How does a small protein grip a surface that mixes exposed strand edges, greasy helical side chains and scattered charges? Backbone groups need hydrogen-bond partners, and nonpolar patches need side chains of matching shape. Here the surface belongs to a PqqD family protein from Sellimonas, and its partner is a 90-residue minibinder. All structures are predictions, and every change in binding is computed from them, not measured.

Target: MRLKDELMIHKVSDETVVVPTGKLSIEFQGIIRNNETAGFIMELLKDDRTEEELVDEVLCVYDADRETVSRDVHRIVLMLEKEGLLQ

Starting binder: SFFFEIIDVEDDEEFLETAAGLLYYVIKELRDRKKGKKEEEDEIAAIAKFDPGEIEEILEEFEDDEEVQLAKELLKLIINVFKRRKEKEQ

Computed backbone of the complex, before any changes:
Amino acid sequence: MRLKDELMIHKVSDETVVVPTGKLSIEFQGIIRNNETAGFIMELLKDDRTEEELVDEVLCVYDADRETVSRDVHRIVLMLEKEGLLQ
Amino acid sequence: SFFFEIIDVEDDEEFLETAAGLLYYVIKELRDRKKGKKEEEDEIAAIAKFDPGEIEEILEEFEDDEEVQLAKELLKLIINVFKRRKEKEQ
């Protein structure tokens, strides 16, 4: 799974913002604000990743338990799927 | 912990506050990078009054990089919210 190319991902202060551009801005009329760790997931999804790969990358960088990370990653992926932001 | 928030344009007051704040921050960073000095009041006034022509002129001063593109996209979304607001008021 990967974020659609029309999504702009940019760090603003201590947040990562995801903003639709082009034709996607008609379909997704909003913006996503992410804290540092959720922003890390957004940056990873610039490239094709599985949920397991996302979890593994997070565990390599952050000191957290796998169950918590897996649940949160899944929640983010479900949100992105619901909003039609994945390709 | 992972925290994310979707701010839908249908929540126009929250969206406008968030998008205008991000736009101001991006423009301020662009100005600080280029000039080495802050001219906060001019940018604040343009965004607070929301004058799209004035904001576009400010953005024209910068090389069209990713930050300028972000500012332009935020401006487009804000303009669309105002257009929908006018249509609802009629």

Mutations are always in the binder. Each mutant is built on and compared with the baseline, the best design so far.

What happens with Leu22→Gln in the first helix and Glu67→Val in the fourth?

Result: Predicted binding is weaker. Gln22 keeps leucine's contacts with target Val12 and Val17 and hydrogen-bonds to target Glu15, but sets a polar amide against greasy side chains. Val67 loses glutamate's hydrogen bond to target His10. Either change could be responsible.

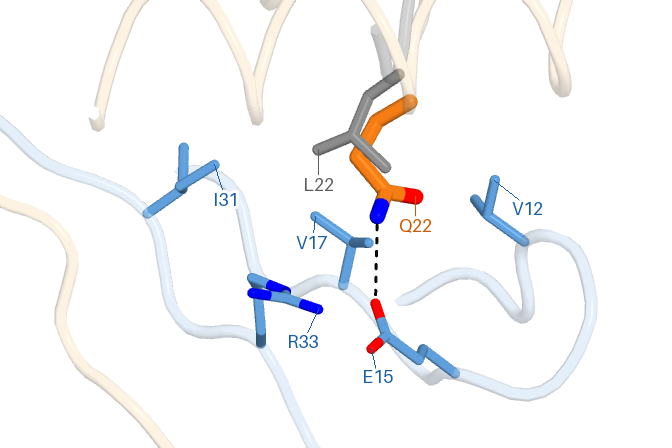
Leu22→Gln near target Val12, Glu15 and Val17, with the old side chain gray, the new one orange and target residues blue. Only one of the repeated predictions is pictured each time, with dashes for its possible hydrogen bonds; the text counts only contacts that most of the models share.

How does Val9→Ala, in a loop, fare with Leu70→Val in the fourth helix?

Result: The mutant is predicted to bind worse. Ala9 preserves the backbone pairing with target Gln29. Leu70 spans target Met8, His10, Val17 and Val19, whereas the shorter valine reaches only the first two, a plausible cost.

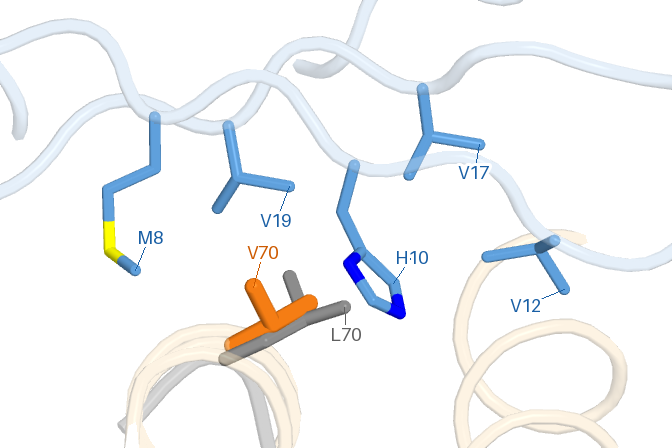
Leu70→Val beside target Met8, His10, Val17 and Val19.

What if Leu70→Val accompanies Phe2→Leu in the N-terminal loop?

Result: Predicted affinity decreases. Phe2 occupies a pocket between target helices, lined by Thr37, Ala38, Ile41, Val58, Asp72 and Ile76. Leucine loses Val58 and a backbone hydrogen bond to target Arg75. Val70 again falls short, so the blame cannot be assigned.

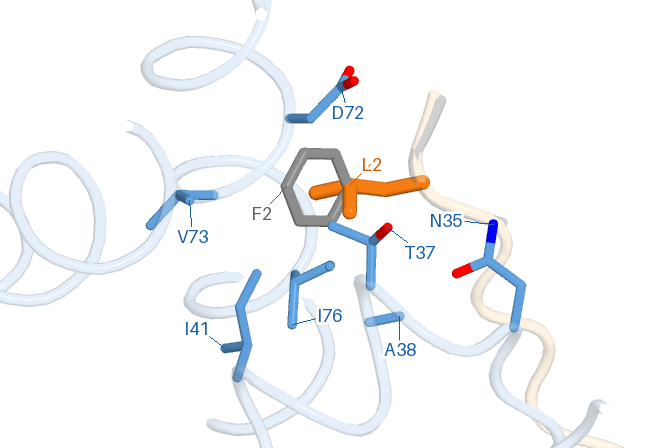
Phe2→Leu among target Thr37, Ala38, Ile41 and Ile76.

What follows from Phe4→Tyr in that loop, Ile7→His in the strand and Glu73→His in the fourth helix?

Result: Predicted binding is about the same. Tyr4 trades target Arg75 for Asn34. His7 keeps its backbone pairing with target Ile31 but loses the side-chain contact, while His73 adds a hydrogen bond to the backbone of target Pro20. Gains and losses may cancel.

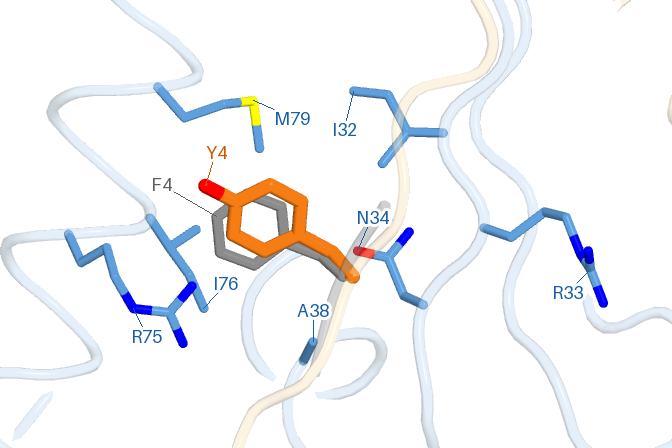
Phe4→Tyr near target Asn34, Arg75, Ile76 and Met79.

How about Phe4→Met with Gln69→Lys in the fourth helix?

Result: Predicted affinity hardly moves. Flexible methionine retains target Ile76 and Met79, leaves Arg75, and reaches Ile32, Asn34 and Leu80. Lys69 largely gives up glutamine's contact with target Met8.

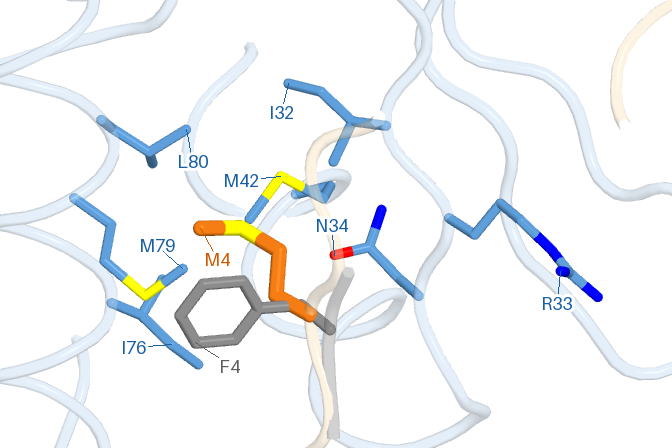
Phe4→Met near target Ile32, Ile76, Met79 and Leu80.

And Phe4→Met with Val9→Thr?

Result: This pair is predicted to boost binding and becomes the baseline. Met4 nestles among target Ile32, Met42, Ile76, Met79 and Leu80. Thr9 keeps valine's shape and contacts while adding a hydrogen bond to the backbone of target Gln29. Since the previous Met4 mutant is neutral, threonine may matter, though neither mutation is tested alone.

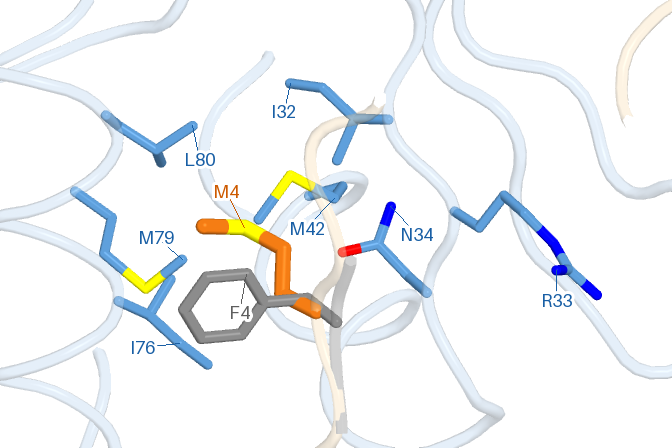
Phe4→Met among target Ile32, Met42, Ile76, Met79 and Leu80.

What do Phe2→Asn, Asp8→Lys in the strand and Glu73→Asn do together?

Result: Predicted affinity increases, and all three are carried forward. Asn2 abandons much of the pocket but hydrogen-bonds to target Thr37. Where Asp8 makes little contact, Lys8 lies against target Phe28 and Gln29 and forms a salt bridge with Glu83. Asn73 keeps target Thr21 but loses Met8. The charge pairing may outweigh the lost packing.

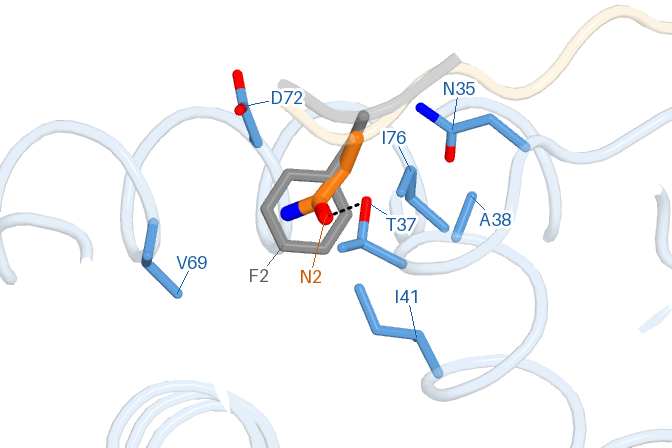
Phe2→Asn near target Thr37, Ile41 and Asp72.

Does Phe3→Arg in the N-terminal loop, with Glu66→Asp in the fourth helix, make a difference?

Result: Predicted binding is essentially unchanged. Arg3 keeps the hydrogen bonds to target Asn35, which use the binder's backbone and so need no particular side chain. Either acid at position 66 only grazes the target.

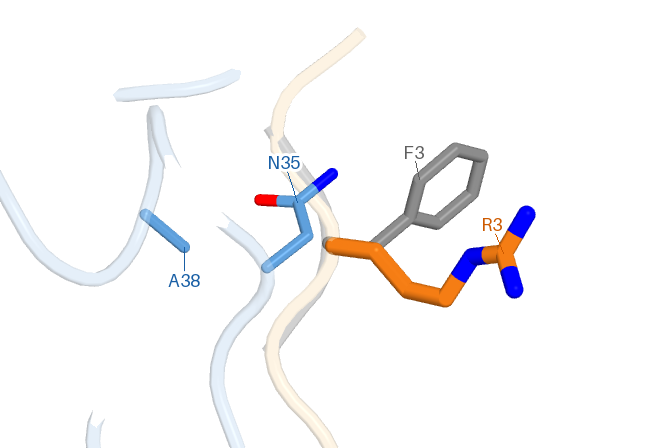
Phe3→Arg beside target Asn35 and Ala38.

What comes of Leu22→Ser plus Leu77→Ile in the fourth helix?

Result: Predicted binding is far weaker. Small, polar serine nearly loses target Val12 and Val17, probably leaving that greasy patch poorly covered. Ile77 still meets target Pro20, although its branching near the backbone may suit a helix less well.

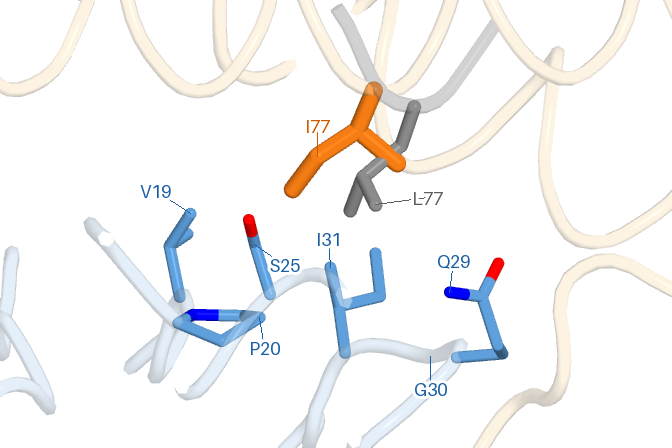
Leu77→Ile near target Val19 and Pro20.

What is the effect of Glu66→Asp with Glu67→Val?

Result: The mutant is predicted to bind about equally well. Asp66 stays peripheral. Val67 drops the hydrogen bond to target His10, but binder Glu29 supplies another. This hints that Leu22→Gln is the costlier change in the first mutant.

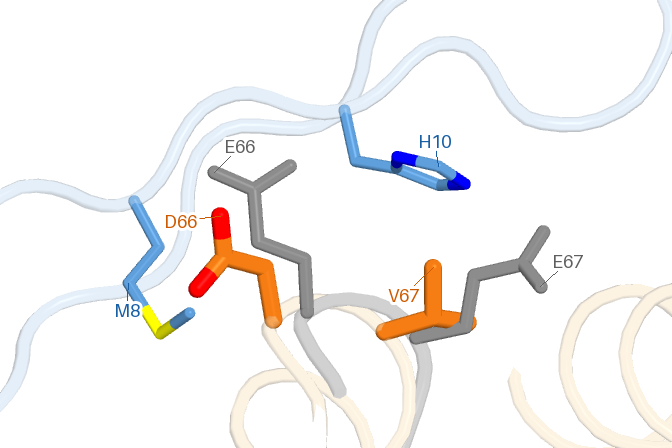
Glu66→Asp and Glu67→Val beside target Met8 and His10.

How does the binder respond to Ile6→Ser in the strand and Glu29→Gln in the first helix?

Result: It is predicted to bind better, and this mutant becomes the baseline. Ile6 rests against target Phe28, Ile32, Met79 and Glu83; Ser6 instead hydrogen-bonds to target Asn34 and touches Ile76. Binder position 29 makes no lasting contact in either form.

The pose shifts, with the strand pairing slipping by two residues, so binder Thr9 now pairs with target Ile31. Met4 enters the pocket originally held by Phe2, and Phe3 reaches target Val58, Tyr62, Ala64 and Val69. This rearrangement probably explains more than serine's own contacts do.

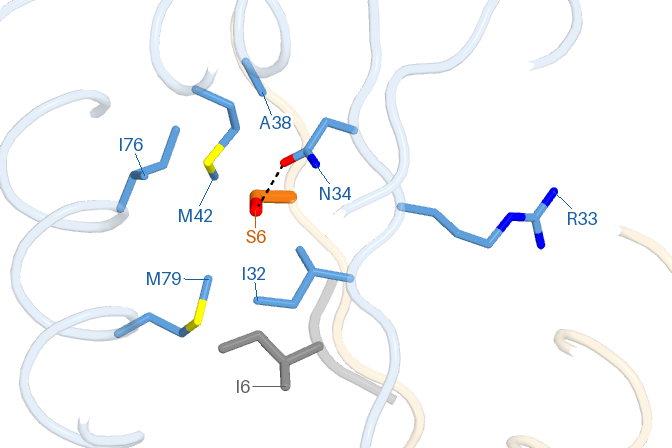
Ile6→Ser near target Ile32, Asn34 and Ile76, with the old binder superimposed on the new pose.

What about Ser6→Ile together with Leu70→Val?

Result: Predicted affinity decreases. Ile6 regains its former neighbours, the pose shifts, and Phe3 leaves target Val58 and Tyr62. Val70 retains target Met8 and His10. The reversal suggests that serine supports the newer arrangement, though valine may also cost something.

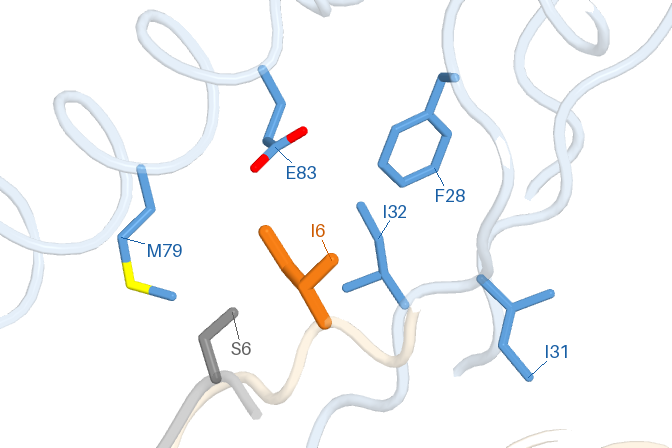
Ser6→Ile near target Phe28, Ile32, Met79 and Glu83, with the old binder overlaid on the new pose.

Where do Phe3→Asn and the loop mutation Lys37→Gly lead?

Result: They are predicted to diminish binding. Asn3 pairs with target Asn35 and forfeits the ring's broad, largely nonpolar contacts, while Met4 loses some of its own. Binder position 37 has no steady contact either way, pointing to Phe3, whose side chain seems more important in this baseline's pose.

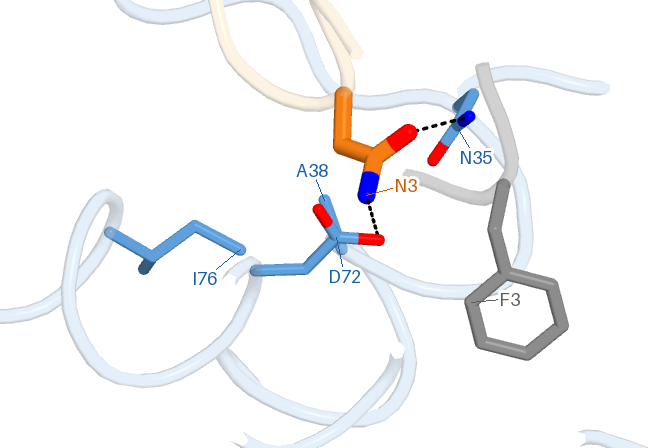
Phe3→Asn near target Asn35 and Ala38, with the old binder overlaid on the new pose.

What if Phe3→Asn comes with Tyr25→Lys in the first helix?

Result: Predicted binding is weaker. Asn3 again loses the ring's contacts, and the pose shifts, pulling Met4 from target Thr37, Ala38 and Ile41. Lys25 keeps target Val12, loses Ser13 and gains a salt bridge to Glu15, but sits near the like charge of Arg33.

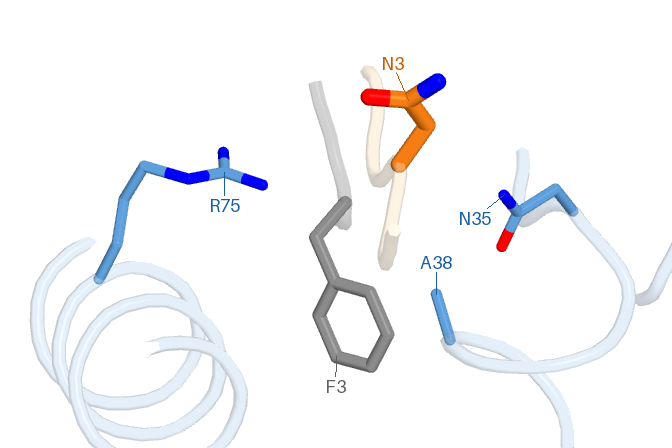
Phe3→Asn near target Asn35, Ala38 and Arg75, with the old binder superimposed on the new pose.

How do Glu66→Met and Leu70→Tyr perform?

Result: The mutant is predicted to bind worse. Met66, like glutamate, merely brushes target His10. Tyr70 adds target Val12 and Val19, but binder Asn73 and Leu74 lose Met8 and Val19, respectively. The larger ring may crowd its neighbours.

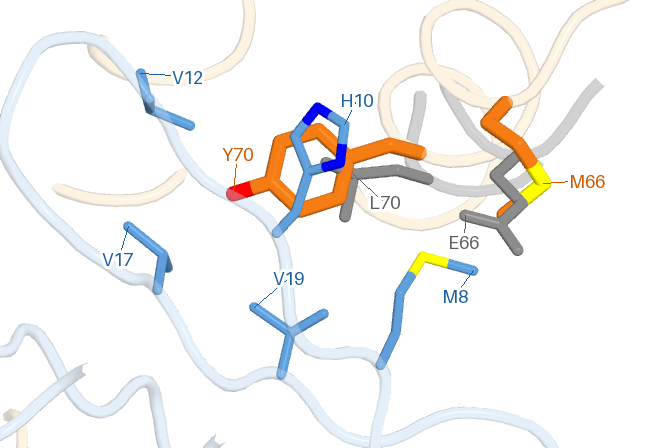
Leu70→Tyr and Glu66→Met near target Met8, His10, Val12 and Val19.

What happens when Leu70→Val meets Leu77→Ile?

Result: Predicted affinity decreases sharply. Val70 keeps target Met8 and His10, but Ile77 scarcely reaches target Pro20, and Asn73 loses its hydrogen bond to that proline's backbone. Two residues branched near the backbone may unsettle this helix's fit.

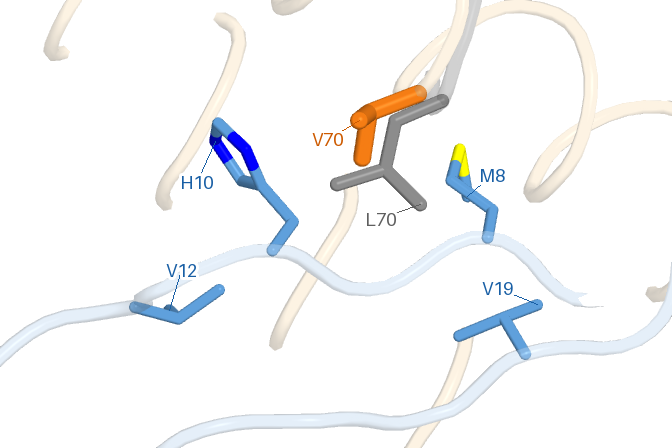
Leu70→Val beside target Met8, His10, Val12 and Val19.

What does Phe3→Asn do alongside Thr9→Pro?

Result: The pair is predicted to diminish binding greatly. Proline has neither a backbone NH nor a hydroxyl, and threonine's hydrogen bonds to target Ile31 vanish. The pose shifts, and both Asn3 and Met4 lose helical contacts. The drop exceeds those of the other Asn3 mutants, suggesting an added cost from proline.

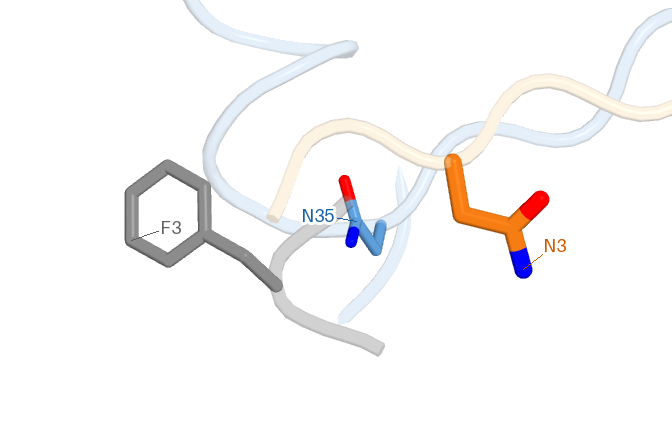
Phe3→Asn beside target Asn35, with the old binder overlaid on the new pose.

The best design overall carries Phe2→Asn, Phe4→Met, Ile6→Ser, Asp8→Lys, Val9→Thr, Glu29→Gln and Glu73→Asn. Its interface is modelled with confidence, and its predicted binding is far stronger than the starting binder's.

Final binder: SNFMESIKTEDDEEFLETAAGLLYYVIKQLRDRKKGKKEEEDEIAAIAKFDPGEIEEILEEFEDDEEVQLAKNLLKLIINVFKRRKEKEQ

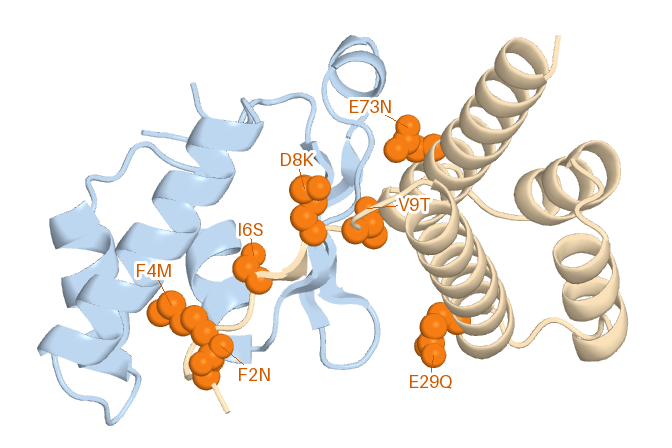
The final complex, with the target pale blue, the binder pale orange and side chains differing from the start as orange spheres.

What, then, does this target want? The predictions favor a binder whose backbone at positions 5, 7 and 9 pairs with target Asn35, Arg33 and Ile31, with small, polar Ser6 by Asn34 and a threonine hydroxyl at 9. They favor aromatic Phe3 and flexible, nonpolar Met4 against the target's helices, and long, positive Lys8 near target Phe28 and Glu83. Leucines at binder positions 22, 70 and 77 cover the target's Val12 and Val17, Met8 and His10, and Pro20, respectively, while binder positions 66 and 67 appear tolerant.

Although mutations are only tested in combination, the predictions argue against polar residues at 22, valine or tyrosine at 70, isoleucine at 77 and, in the final pose, asparagine at 3, isoleucine at 6 or proline at 9.